# A Minibinder for a Mesorhizobium DUF6894 Protein

The target is a DUF6894 family protein from an unclassified Mesorhizobium.

Target sequence: MPTYHFHVDNGTFVPDANGVELLDLAAAQVEAVRAAGKMINEAKQSFWNHQTPWIMHVTDGENRLLFSLQFGAKVPSGDALYIPRAEASSADQKESPAA

Starting binder sequence: SIEEVFERLLRALRAGDAEAAERYYREYEELKRRDPEAARRFERELRREHPMLYIILQMLSAGSSEDAVELASEYYRN

All structures and binding effects described here are computed predictions, not experimental measurements.

## 1. S64->Q

S64->Q is likely a wash for predicted binding. Neither serine nor glutamine makes a lasting target contact from this binder loop. Elsewhere, binder R47 trades its salt bridge with target D16 for one with E31, and binder Y75 loses some packing, with no net effect. The starting design remains the running best.

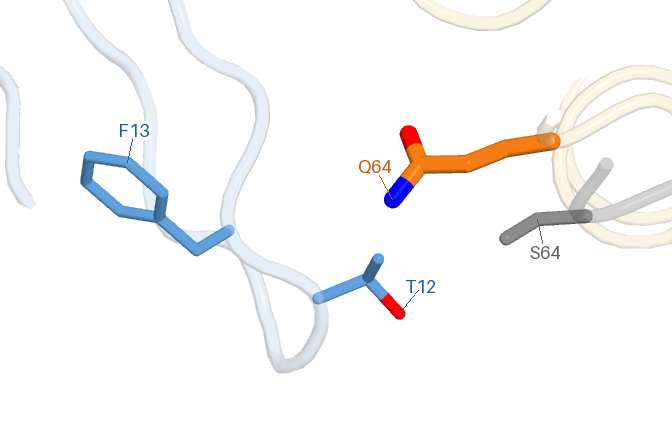
S64->Q, with the old side chain in gray, the new one in orange, and target T12 and F13 in blue. Here and below, any dashes link polar atoms that lie close in one sampled model; a bond that most other predictions lack is treated as absent in the text.

## 2. R47->K + Q58->W

After R47->K + Q58->W, the binder is predicted to show a large loss in affinity. In the running best, R47 of helix 3 pairs with target D16 and rests against G19, while Q58 of helix 4 lies against target V14. The mutant cannot be placed reliably, and the damage cannot be divided between its mutations from this result alone.

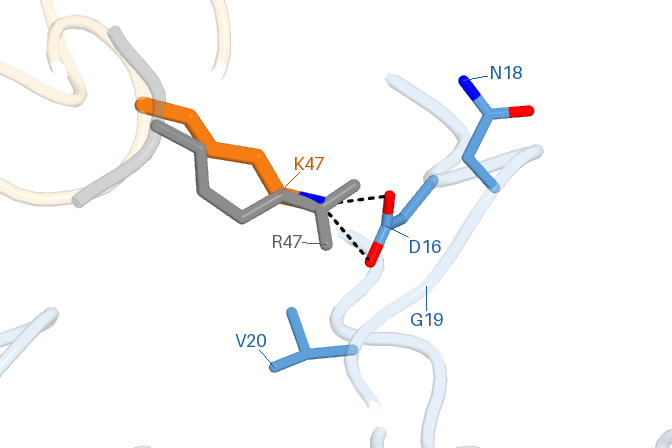
R47->K beside target D16, N18, G19 and V20.

## 3. E43->K + D67->I

Carrying E43->K + D67->I, the modelled complex appears less stable than the running best. Binder E43, in helix 3, only grazes target N18, as D67 in helix 5 does target T12. The mutant's binding mode is uncertain, and such faint contacts do not explain the loss.

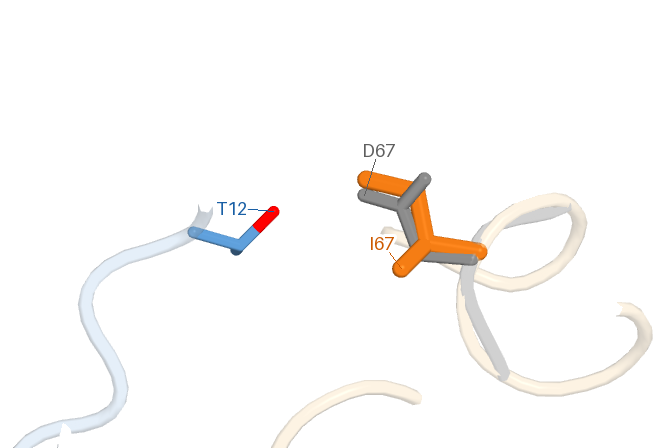
D67->I near target T12, with the mutant laid onto the earlier design's pose.

## 4. P51->W + Y76->R

The P51->W + Y76->R mutant is one to drop, as it is predicted to bind worse. Binder P51, in helix 4, nestles against A35, K38 and M39 of a target helix, and binder Y76, in helix 5, hydrogen-bonds to target E42. No dependable arrangement emerges for the mutant. Crowding by tryptophan and loss of the tyrosine contact are both possible causes.

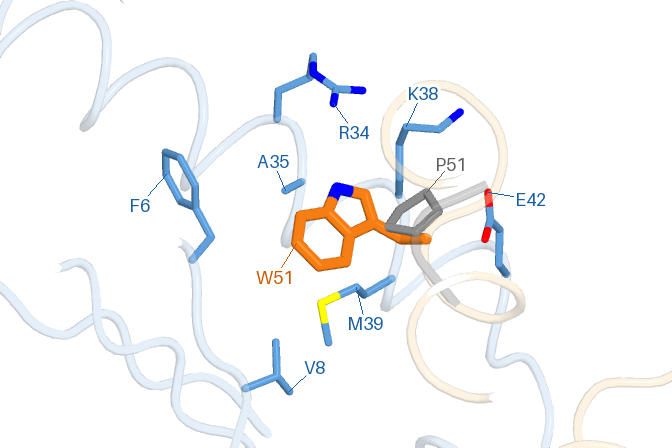
P51->W among target residues including A35, K38, M39 and E42.

## 5. R47->K

R47->K alone is likely a setback for predicted binding. Lysine keeps the positive charge that pairs with target D16, yet the binder's placement becomes uncertain. Charge therefore seems insufficient: arginine's longer reach and broad hydrogen-bonding group may both matter.

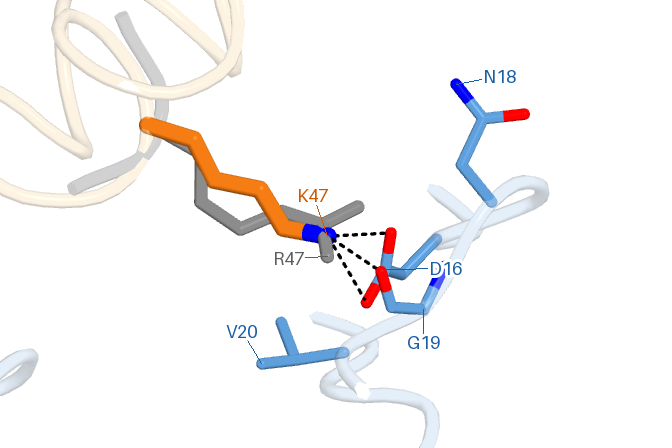
R47->K with target D16, N18, G19 and V20.

## 6. Q58->R

After Q58->R, the binder is expected to show a gain in affinity over the running best. Where glutamine simply lies against target V14, arginine forms a salt bridge with target D16, packs against it, and hydrogen-bonds to the backbone of target F6. Its guanidinium group can serve a carboxylate and a backbone carbonyl at once, which plausibly explains the gain. This mutant becomes the running best.

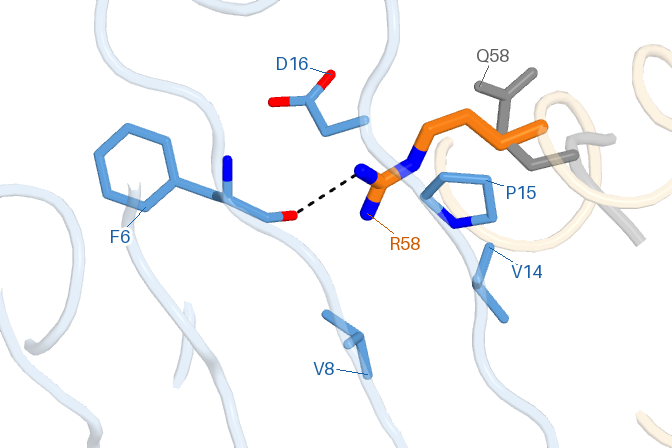
Q58->R with target F6, V8, V14, P15 and D16.

## 7. I55->T + R58->V

Carrying I55->T + R58->V, the modelled complex appears far less stable than the running best and has no well-defined geometry. Binder I55, in helix 4, covers a hydrophobic patch of target V8, V14 and M39. Threonine is smaller and more polar, and valine cannot reproduce the salt bridge or hydrogen bond of binder R58. Either change could be responsible.

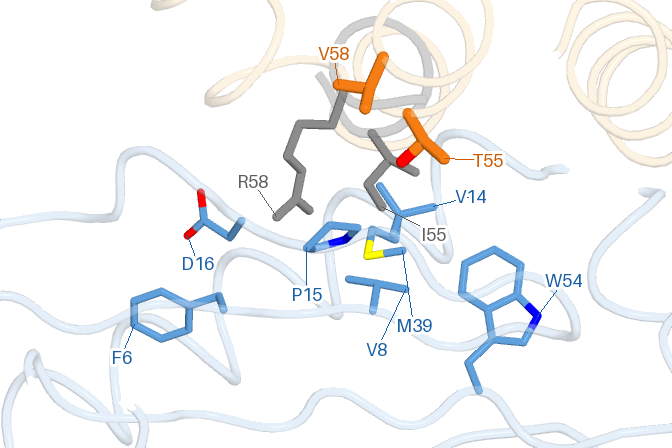
I55->T + R58->V facing target F6, V8, V14, D16 and M39.

## 8. R58->E

The R58->E mutant is set aside, with weaker predicted binding. The hydrogen bond to target F6 and the salt bridge with D16 disappear, and glutamate puts a negative charge close to that aspartate. Repulsion probably compounds the lost attraction.

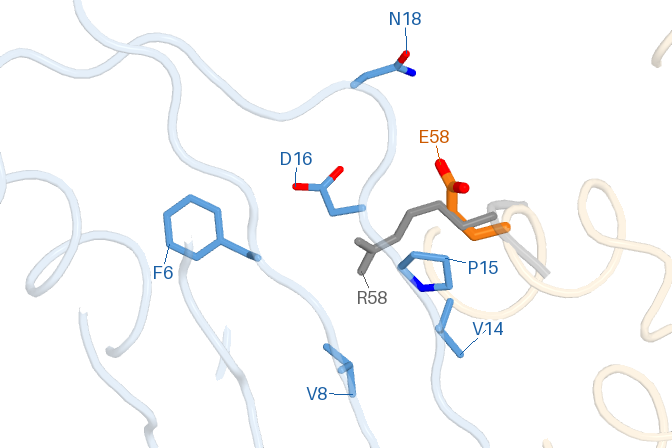
R58->E near target F6, V14, D16 and N18.

## 9. I55->L + S64->Q

I55->L + S64->Q is likely a large improvement in predicted binding. Leucine keeps the contacts with target V8 and V14 and exchanges M39 for W54, while glutamine hydrogen-bonds to the backbone of target F13. Between them, binder R58 gains hydrogen bonds to the backbone of target V14 and P15, and binder A62 settles against that proline.

S64->Q alone is neutral in the starting design, so leucine, or the arginine now at position 58, may seat helix 4 in a way that brings glutamine within reach. Since I55->L is not tested alone, the credit belongs to the pair. Both join R58 in the running best.

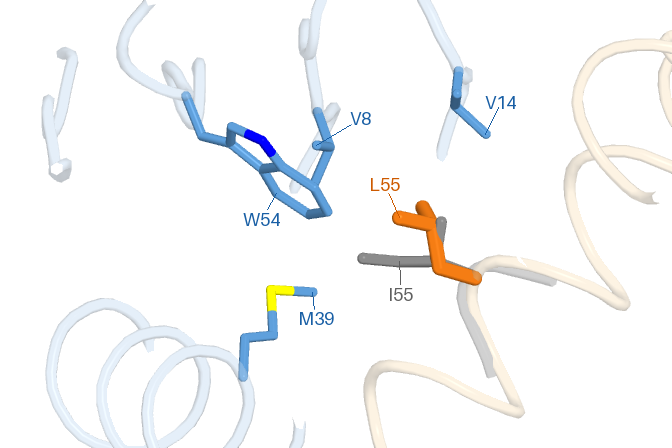
I55->L against target V8, V14, M39 and W54.

## 10. R48->L

After R48->L, the binder is predicted to match the running best in affinity. This helix 3 position keeps its backbone hydrogen bond to target R34 with either residue, which may be why the exchange matters little. R48 is retained.

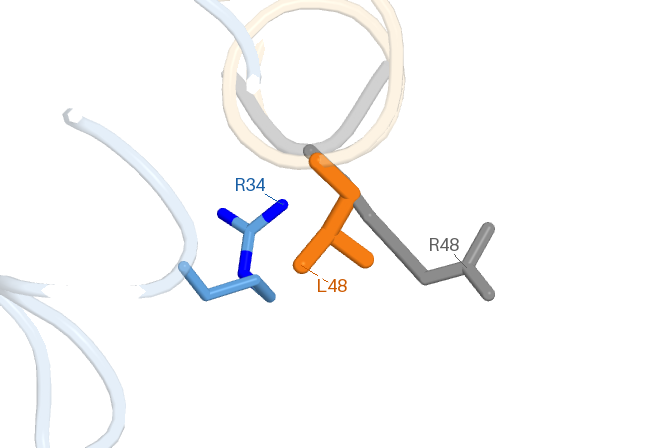
R48->L beside target R34.

## 11. R58->F

Carrying R58->F, the computed complex appears less stable than the running best. The phenyl ring cannot replace arginine's hydrogen bonds to the backbone of target F6, V14 and P15, and it only brushes target N18. The binder shifts, and its M52 loses contact with target E42 and W54. A new hydrogen bond from binder Y54 to target N18 evidently does not compensate.

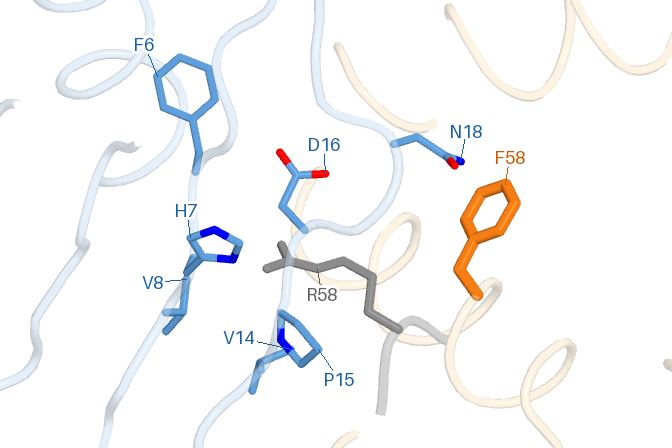
R58->F with target F6, V14, P15, D16 and N18.

## 12. R58->Y

The R58->Y mutant is dropped, since it is expected to bind worse. Despite its hydroxyl, tyrosine finds no consistent partner on the target. The binder again shifts, with the same losses at its M52, suggesting that a single polar group on a rigid ring cannot stand in for arginine's several donors.

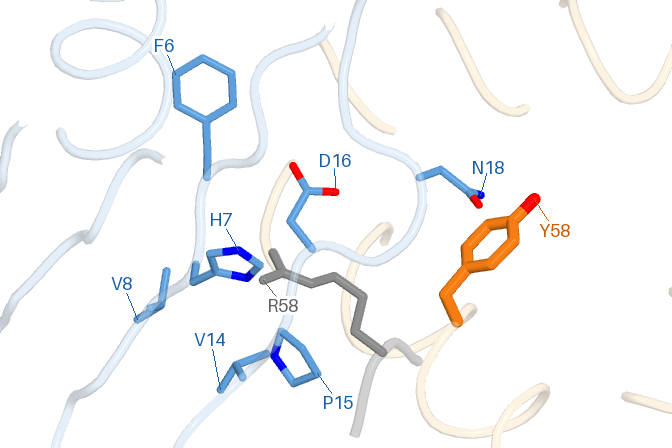
R58->Y with target F6, V14, P15, D16 and N18.

## 13. R58->P

R58->P is likely a severe setback for predicted binding, leaving no credible docking arrangement. Proline lacks arginine's donors and also the backbone amide hydrogen that helices rely on. Distortion of binder helix 4 may explain why it fares worse than the aromatic replacements.

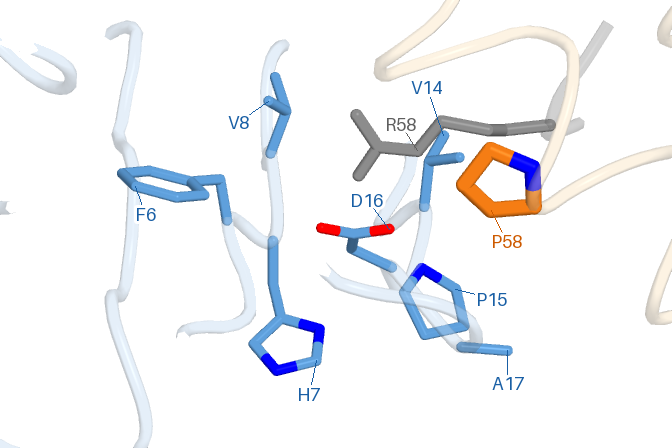
R58->P near target F6, V14, P15 and D16.

## 14. Y54->H

After Y54->H, the binder's computed affinity is on a par with the running best. This helix 4 tyrosine only skims target D16 and N18, and histidine makes no persistent contact. The position seems peripheral, and Y54 stays.

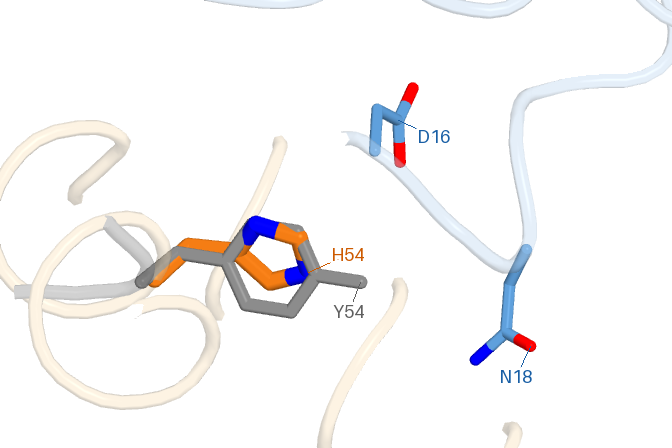
Y54->H beside target D16 and N18.

## 15. P51->V + L71->Y

Carrying P51->V + L71->Y, the modelled complex appears much less stable than the running best. Binder P51 fits against target K38, M39 and E42, and L71 of helix 5 leans on target W54. The mutant's placement is unresolved. Valine may alter the local backbone shape, or tyrosine may be too bulky, but the effects cannot be separated.

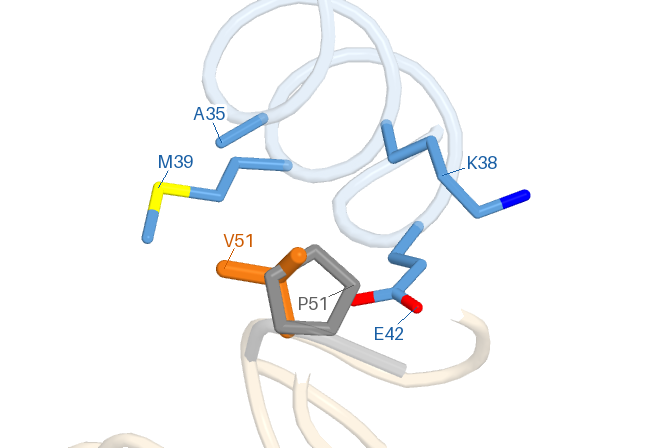
P51->V near target A35, K38, M39 and E42, with the mutant laid onto the earlier design's pose.

## 16. R58->Y + Q64->W

The R58->Y + Q64->W mutant is discarded, with far weaker predicted binding and no trustworthy pose. It replaces the side chains that hydrogen-bond to the target backbone at F6, F13, V14 and P15. R58->Y alone costs less, so tryptophan seems to add harm in this background, perhaps through bulk or loss of the bond to target F13.

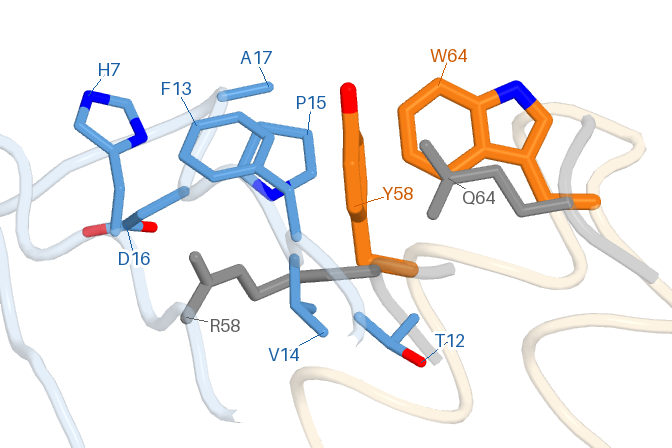
R58->Y + Q64->W along target T12, F13, V14, P15 and D16.

## 17. R48->F

R48->F is likely a setback for predicted binding. The backbone hydrogen bond to target R34 survives, and the ring adds packing against that residue. These contacts do not explain the loss, and because leucine is tolerated here, removing the charge is unlikely to be the sole cause.

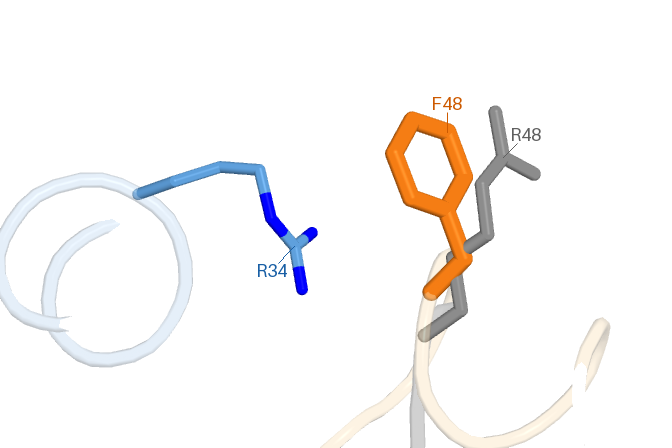
R48->F beside target R34.

## What the target wants from a binder

The best design overall is mutant 9, which carries I55->L + Q58->R + S64->Q and is predicted to bind far better than the starting design.

Final binder sequence: SIEEVFERLLRALRAGDAEAAERYYREYEELKRRDPEAARRFERELRREHPMLYLILRMLSAGQSEDAVELASEYYRN

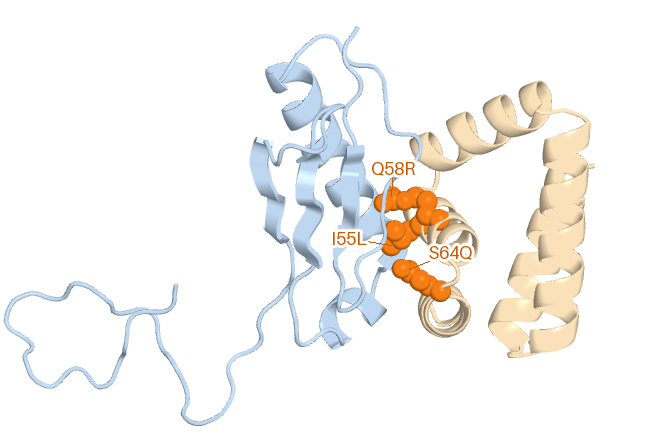
The final complex, with the target in pale blue, the binder in pale orange, and the side chains changed by I55->L + Q58->R + S64->Q as orange spheres.

The predictions favor an interface centered on binder helix 4. Nonpolar side chains supply the packing: P51 against the target helix, M52 against target M39 and W54, and L55 against target V8, V14 and W54, supported by binder M59, A62 and L71. Long polar side chains supply the hydrogen bonds. Arginine at 58, preferred over every alternative tried, engages the target backbone beside D16. Arginine at 47 forms a salt bridge with that aspartate, and glutamine at 64, in company with L55 and R58, reaches the backbone of target F13.

Binder position 48 tolerates leucine and position 54 histidine, without gain. The predictions disfavor acidic, aromatic or proline residues at 58, lysine at 47 and phenylalanine at 48. Replacing P51 or L71, or placing threonine at 55, also looks risky, although that evidence comes only from double mutants.